User: How does this nanobody sit on its target, a Fur family ferric uptake regulator from Thermoproteaceae?

Target: MSEDLANLLRSRGLKVTPQRIAILKLLSSGGHYTIEHVHDKLRDIEPGISISTVYNTLSTLTRLGVLRSFEANGKTWYEIAKHPHLNVICENTGQIIDIDVDLTWIMDELMRRGIKVKDLNIIVNGDCSKMEGK

Starting nanobody: QVQLVESGGGLVRPGGSLRLSCAASGSIISGSDVGWYRQAPGKQRELVARIDFVGKISYADSVKGRFTISRDNAKNAVYLQMNSLKPEDTAVYYCNALKFGGYIYNYWGQGTQVTVSS

Structure prediction before any mutation:
Amino acid sequence: MSEDLANLLRSRGLKVTPQRIAILKLLSSGGHYTIEHVHDKLRDIEPGISISTVYNTLSTLTRLGVLRSFEANGKTWYEIAKHPHLNVICENTGQIIDIDVDLTWIMDELMRRGIKVKDLNIIVNGDCSKMEGK
Amino acid sequence: QVQLVESGGGLVRPGGSLRLSCAASGSIISGSDVGWYRQAPGKQRELVARIDFVGKISYADSVKGRFTISRDNAKNAVYLQMNSLKPEDTAVYYCNALKFGGYIYNYWGQGTQVTVSS
């Protein structure tokens, strides 16, 4: 896990710092975080860290494709970038759930059409009241 | 442009083993999602195994406990160790890499045939 995170940062031309590793560790277990969530967690490691420093760090990681962001429920959420998947906004609970389906055919179709894909975000708004826990 | 080249396919009896290799022509295995897909005649291509770019591994239910995916960043390669092979595993196996960090690039290899037959 941690050596993979360091290699990820290096592959994007980024210095390995405790702050960046901490953000990646937090997000790599899954889930979706606002800047405030990340700021609160990073204060456990660096008590004086400013929210502007957290914002700049998240923005840098997002620009370089390590993280992805999306807008939901009036907030900006951050997650580890990964293969195309669905982010389901559960209107009944306020939860944001990742659903992994194989979407490589979408990438293949876009490439066939000559589209260089910079970002692919799939947001689903739905009612999750009949979901079983998985 | 990156090229992915599979090797290690062949004919094997049920219960046997094969090790597939995927060599990349560019330095892309580190920091990418990499995986193996397979396609049997008349079937849709399906995911077999994947390592995401942070190191999380996933397997199709049908191969769990029998197949092991790994990568070697220094050799720029991905491997699939296939044990306890069954006739149902017969397919063309494709290497896939999904690179992030700027534009998203989806690379496929040419495929290698695996045939499991008595």

Reply: The structures and outcomes here are computed predictions, plausible but never measured. Numbering runs sequentially along each chain, without an antibody scheme.

In the binder's CDR2 loop, Phe53 and Val54 cover a nonpolar patch around target Leu5, Leu8 and Ile80. Binder Asp33, Arg50, Leu98 and Phe100 surround target His83. In CDR3, Tyr103 and Ile104 lie along target Lys116 to Asp119, while framework Tyr37 and Trp108 hydrogen-bond to target Asp102 and Asp108, respectively. Each step swaps binder residues and is compared with the parent, the best design so far.

User: Val54 rests against target Leu5 and Ile80. Val54Asp: good idea or bad idea for binding?

Reply: Neither, really. Predicted binding holds steady, and the parent stays. Asp54 makes no lasting contact, while binder Asp33 gains packing against target His83. The valine's contacts seem dispensable.

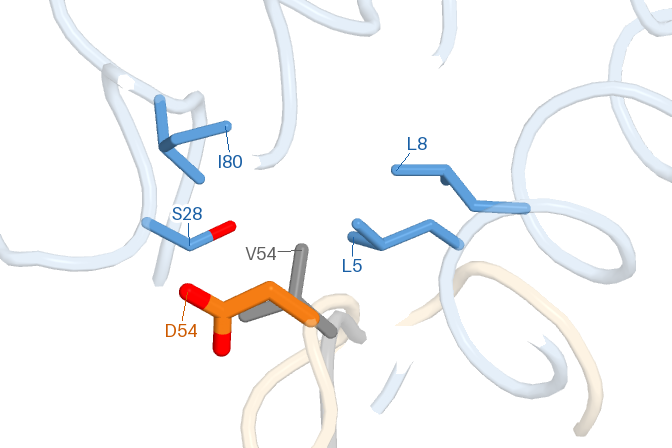
Val54Asp near target Leu5 and Ile80, with the old side chain gray, the new one orange and target residues blue. Only one of the repeated predictions is pictured each time, with dashes for its possible hydrogen bonds; some don't hold up in repeat predictions, and the text doesn't count them.

User: Phe53 nestles among target Leu8, Ile80, Ala81 and Lys82. Would Phe53Tyr make a poorer binder?

Reply: Yes, a far poorer one is predicted, with no reliable placement on the target. The added hydroxyl is probably costly to bury in this largely nonpolar patch.

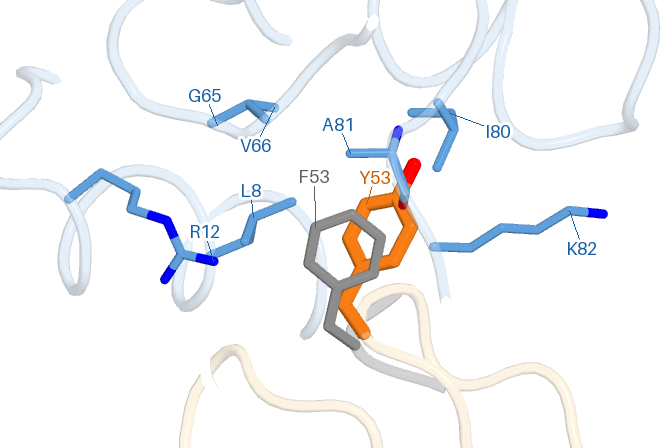
Phe53Tyr laid onto the parent's pose, among target Leu8, Val66, Ile80 and Ala81.

User: What happens to binding if Ser30Pro is introduced?

Reply: Ser30, in CDR1, only grazes target Asn7 and Ser11. Modelled binding stays put, so serine remains. Proline brushes Ser11, and binder Arg71 loses its salt bridge to target Asp4. This position may be too peripheral to matter much.

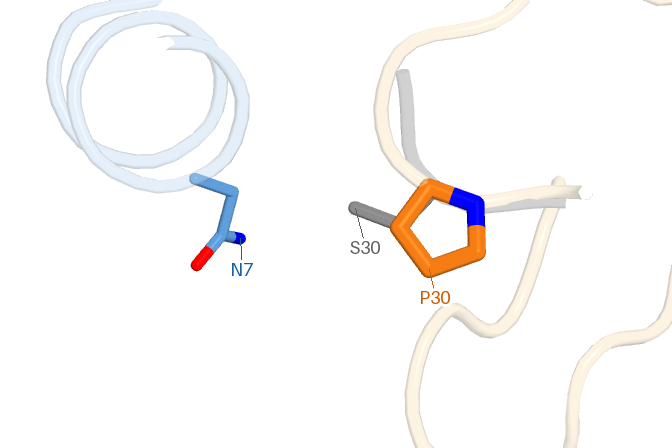
Ser30Pro beside target Asn7.

User: Back at the valine touching target Leu5 and Ile80, is Val54Tyr a good idea or a bad one?

Reply: Bad; predicted binding drops sharply, and no dependable pose emerges. Since the smaller aspartate is tolerated, the ring's bulk is the likely problem.

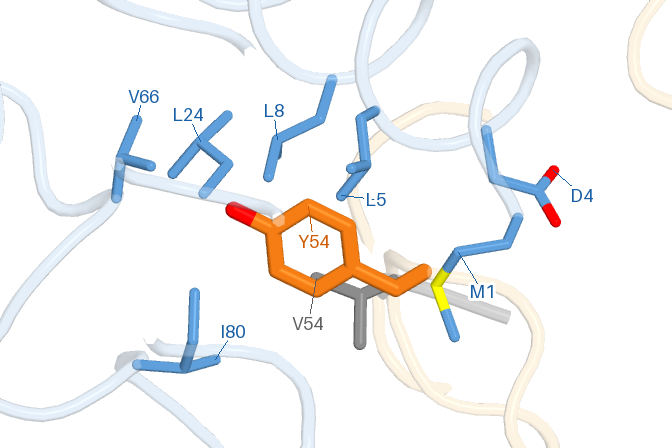
Val54Tyr laid onto the parent's pose, near target Leu5, Leu8 and Ile80.

User: Suppose Asn96Asp were present. Would binding be poorer?

Reply: Asn96, at the base of CDR3, hardly reaches target Thr104. Yes, poorer binding is expected, and the placement becomes uncertain. That faint contact explains little, though the new negative charge might be unwelcome near target Asp102 and Asp108.

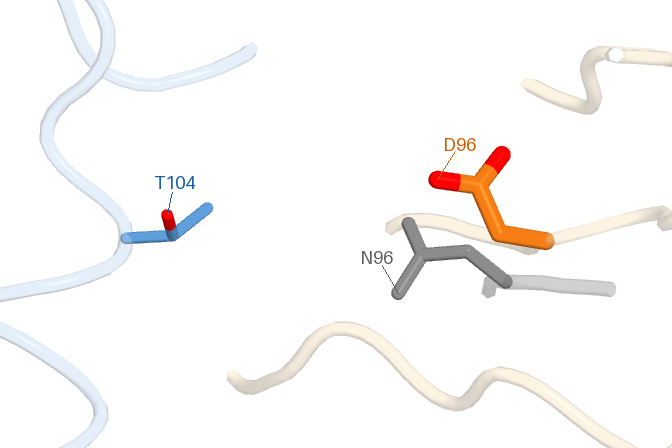
Asn96Asp beside target Thr104.

User: What happens with Asp33Tyr and Tyr103Arg together?

Reply: Asp33 hydrogen-bonds to the backbone and side chain of target His83, and Tyr103 lies against target Lys116, Val117 and Lys118. Computed binding decreases, leaving no trustworthy contacts to read. Lost hydrogen bonds or repulsion between arginine and the lysines could each contribute.

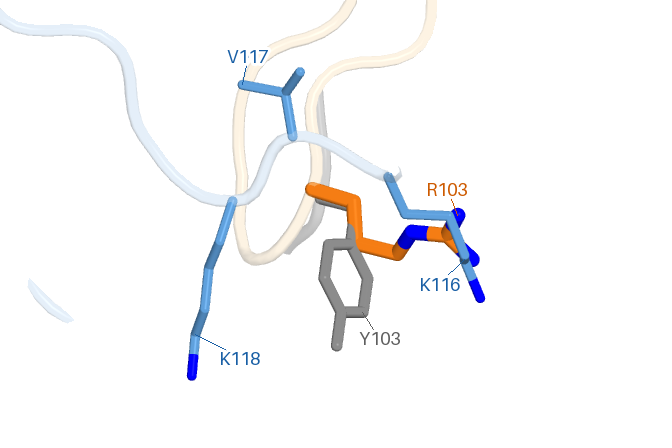
Tyr103Arg laid onto the parent's pose, beside target Lys116, Val117 and Lys118.

User: And Tyr103Glu alone, replacing the ring against those lysines: good idea or bad?

Reply: Bad; predicted binding drops, and the pose is unresolved. Even a complementary charge falls short, suggesting that this stretch favors a ring lying along the lysines' hydrocarbon stems.

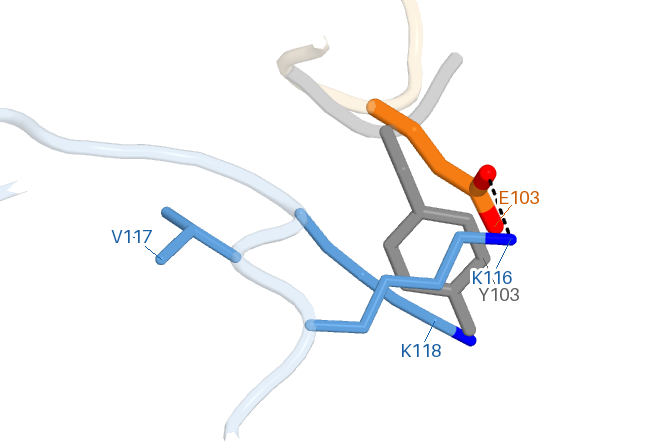
Tyr103Glu beside target Lys116, Val117 and Lys118.

User: Would Gly31Ser make this a poorer binder?

Reply: Gly31, in CDR1, hydrogen-bonds through its backbone to target Arg12. No, a better one is predicted, and it becomes the parent. Ser31 only skims target Ser11 and Arg12. Binder Arg50 gains a hydrogen bond to target His83 as Asp33 loses one, and binder Phe100 shifts from His83 to target Ala81. The benefit may come indirectly from this resettling.

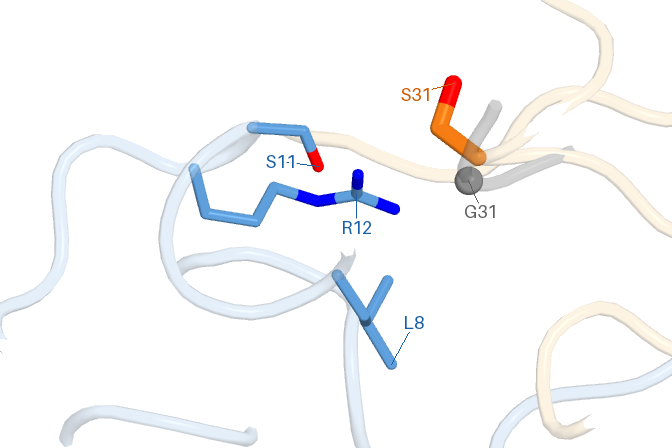
Gly31Ser near target Leu8, Ser11 and Arg12.

User: What does introducing Gly102Pro do to binding?

Reply: Gly102, in CDR3, lightly touches target Arg63 and Lys118. Modelled binding increases, and the swap is carried forward. Proline touches them just as lightly, but binder Asp33 regains its bond to target His83, and binder Leu98 reaches target Met107. Proline restricts the backbone, so it may hold the loop in a useful shape.

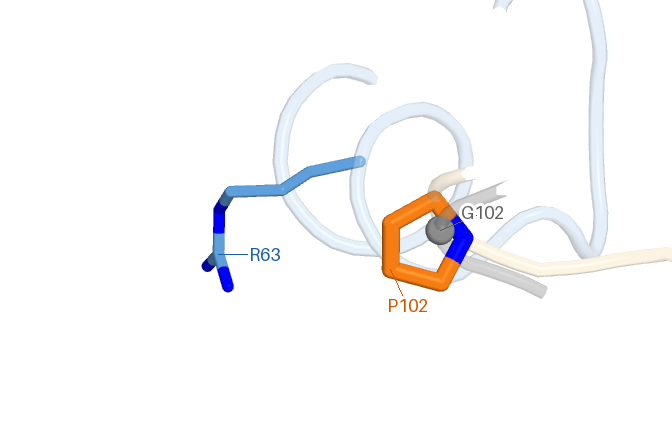
Gly102Pro beside target Arg63.

User: Phe53Ile with Ile57Thr: good idea or bad idea?

Reply: Phe53 now sits against target Leu8, Val66, Ile80 and Ala81, while Ile57, also in CDR2, has no stable contact. Good idea: predicted affinity rises, and both swaps join the parent. Ile53 keeps the same partners, and Thr57 stays off the target. Binder Tyr37 hydrogen-bonds to target Asp102 and Thr104, though Leu98 leaves target Met107. A compact hydrophobic side chain may fit better at 53, but neither swap can be credited alone.

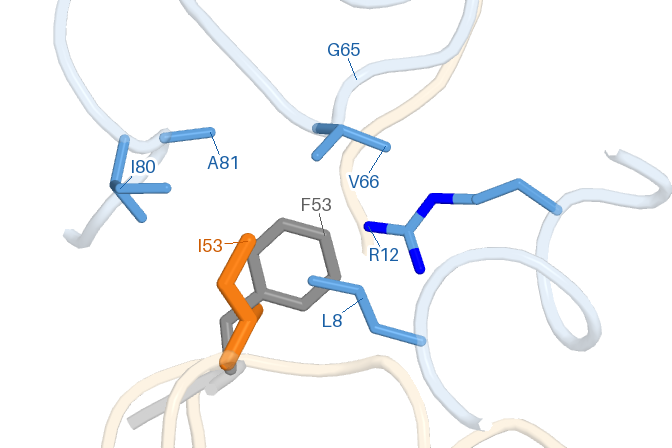
Phe53Ile among target Leu8, Val66, Ile80 and Ala81.

User: Suppose Asn106Gln were present. Would binding suffer?

Reply: Asn106, in CDR3, leans on target Met107 and hydrogen-bonds to target Asp108. No, expected binding is about as good as before, so the parent stands. Glutamine keeps both contacts and bonds to the backbone of target Thr104, but binder Tyr37 loses its hydrogen bonds. The gains and losses plausibly cancel.

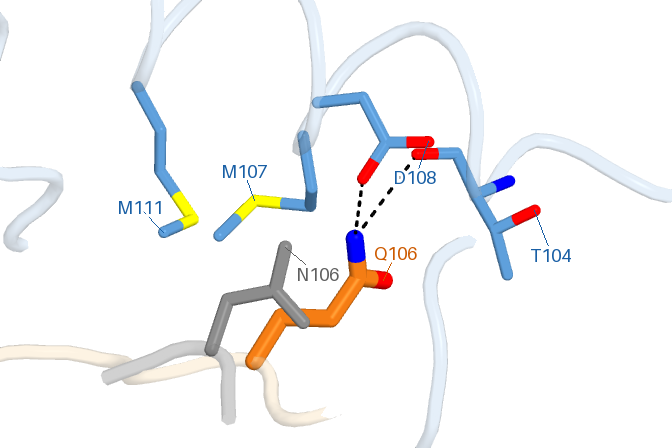
Asn106Gln near target Thr104, Met107 and Asp108.

User: What happens if Ser30Asn and Arg50Tyr go in?

Reply: Ser30 now has no steady partner, and Arg50, in CDR2, presses against target His83. Predicted binding decreases. Asn30 remains free, while Tyr50 keeps the His83 contact and hydrogen-bonds to target Asp100. However, binder Tyr37 loses its hydrogen bonds, and framework Leu47 comes off target Asp102. These losses may outweigh the new bond, though the swaps' effects are not separated.

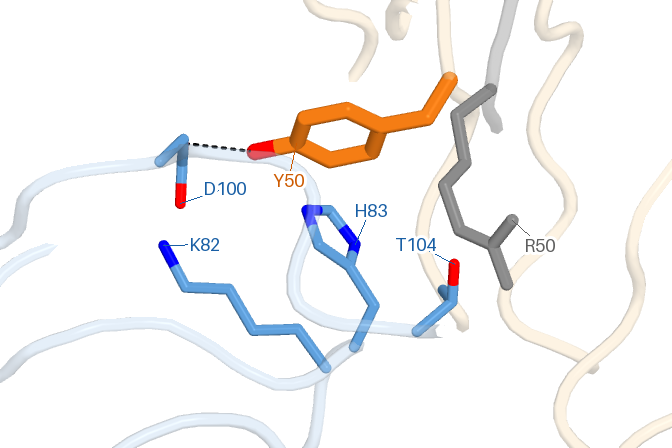
Arg50Tyr near target His83 and Asp100.

User: Arg50Lys plus Phe100His: good or bad for binding?

Reply: Arg50 touches target His83. Phe100, in CDR3, covers target Gly65, Ala81 and Lys82, with a backbone hydrogen bond to target Arg12. Bad; computed binding drops. Lys50 trades His83 for a salt bridge with target Asp100, His100 keeps the phenylalanine's contacts, and the same framework contacts disappear. Either leaving His83 or making the ring more polar could be responsible.

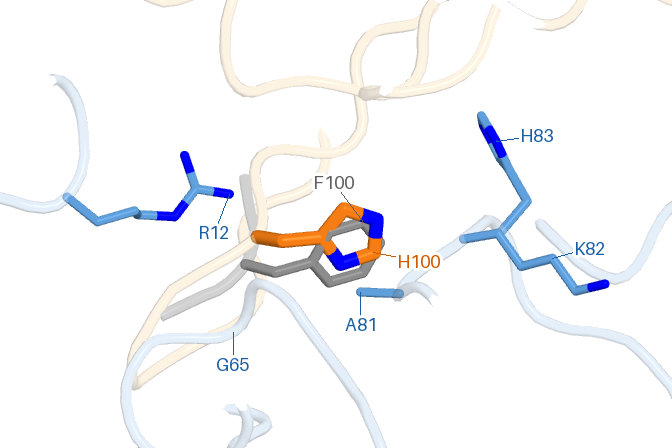
Phe100His near target Arg12, Gly65, Ala81 and Lys82.

User: Would Lys56Ser with Phe100Tyr give a poorer binder?

Reply: Lys56, in CDR2, skirts target Ser28 to Gly30, and Phe100 covers target Gly65, Ala81 and Lys82. Yes, a poorer one is predicted. Ser56 hydrogen-bonds to the backbone of target Ser28, and Tyr100 to that of Lys82 while also reaching target Arg68. Binder Tyr37 again loses its bonds. New hydrogen bonds may not repay the cost of stripping water from polar groups.

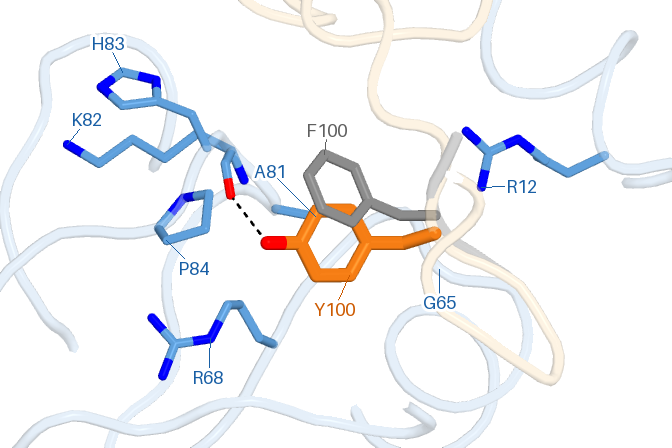
Phe100Tyr near target Gly65, Arg68, Ala81 and Lys82.

User: What happens with Phe100Tyr alone, on that same patch?

Reply: Modelled binding decreases, so this swap is unfavorable by itself. Tyrosine keeps the packing and bonds to the backbones of target Lys82 and His83, but loses the backbone bond to target Arg12. Accommodating the hydroxyl may displace the loop.

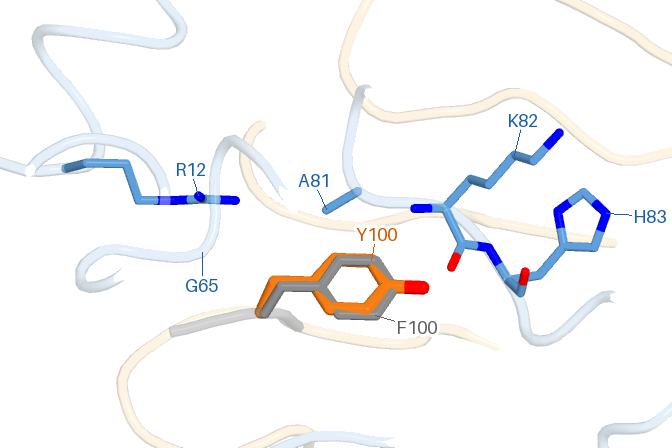
Phe100Tyr near target Arg12, Lys82 and His83.

User: Lys56 skirts target Ser28, and Phe100 covers the Ala81 patch. Lys56Asn with Phe100Glu: good idea or bad?

Reply: Bad; predicted binding falls steeply. Asn56 bonds to the backbone of target Ser28. Glu100 abandons the patch and target Arg12 for a salt bridge with target Arg68, and binder Ile53 slips off Ala81. Lost nonpolar packing is the likely cause, although Lys56Asn may contribute.

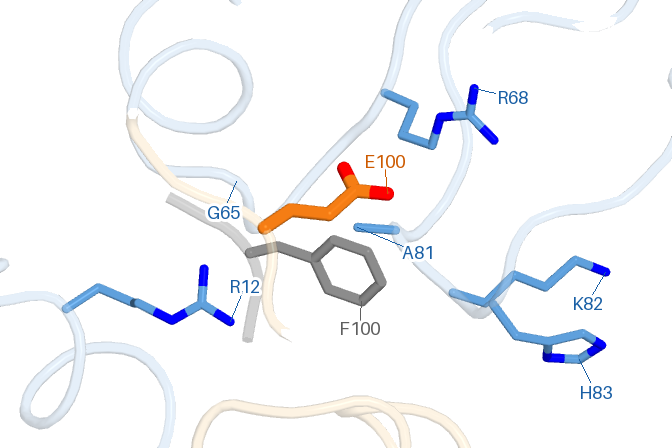
Phe100Glu near target Arg12, Arg68 and Ala81.

User: Suppose Phe100Trp replaced the ring on target Gly65, Ala81 and Lys82. A poorer binder?

Reply: Yes, a poorer one is expected. Tryptophan keeps that packing and adds target His83, but the backbone bond to target Arg12 goes, as do some framework contacts. The larger ring probably fits less neatly.

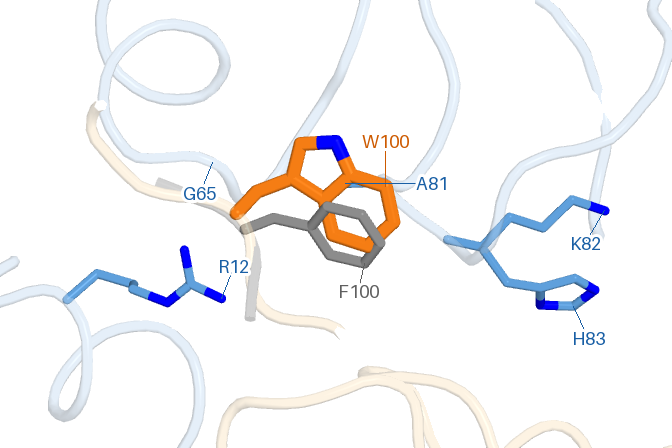
Phe100Trp near target Gly65, Ala81, Lys82 and His83.

User: What happens to binding with Ile53Thr and Leu98Ser?

Reply: Ile53 contacts target Leu8, Val66, Ile80 and Ala81, and Leu98, in CDR3, rests on target His83. Predicted binding decreases greatly, and no convincing complex forms. Both swaps put smaller, polar residues where hydrophobic ones pack, so either could be to blame.

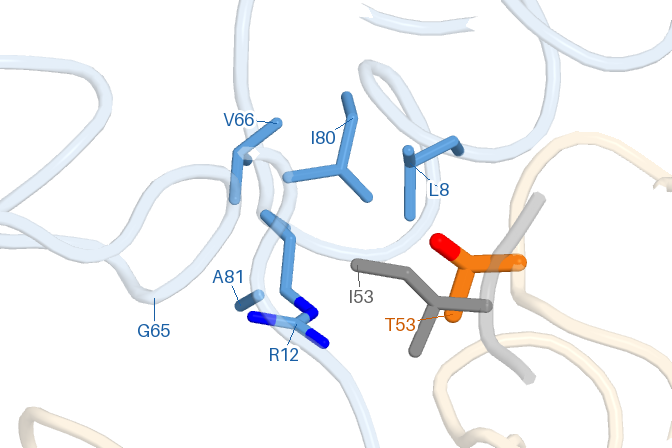
Ile53Thr among target Leu8, Val66, Ile80 and Ala81.

User: Which design is best overall?

Reply: The one carrying Gly31Ser, Phe53Ile, Ile57Thr and Gly102Pro. It is predicted to bind far better than the start, with moderate confidence in its interface.

Final nanobody: QVQLVESGGGLVRPGGSLRLSCAASGSIISSSDVGWYRQAPGKQRELVARIDIVGKTSYADSVKGRFTISRDNAKNAVYLQMNSLKPEDTAVYYCNALKFGPYIYNYWGQGTQVTVSS

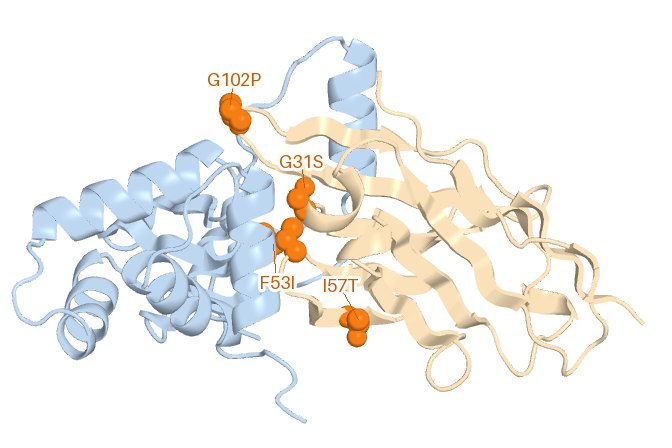
The final complex, with the target pale blue, the binder pale orange and the changed side chains as orange spheres.

User: So what does this target want from a binder?

Reply: The predictions favor well-sized nonpolar side chains: isoleucine at 53, accompanied by Thr57, against target Leu8, Val66 and Ile80, and phenylalanine at 100 over target Gly65, Ala81 and Lys82. They also favor binder Ser31 and Pro102, probably for loop shape. In the final model, Ser31's backbone bonds to target Arg12.

The favored design keeps Asp33, Arg50 and Leu98 around target His83, and aromatic Tyr103 and hydrophobic Ile104 along target Lys116 to Asp119. Binder Tyr37, Arg45, Asn106 and Trp108 supply polar partners for target Asp102, Thr104 and Asp108.

The predictions argue against a hydroxyl at binder position 53, a bulky ring at 54, an acid at 96 or 103, and anything larger or more polar than phenylalanine at 100. They favor preserving existing packing and framework contacts over trading them for new hydrogen bonds or salt bridges.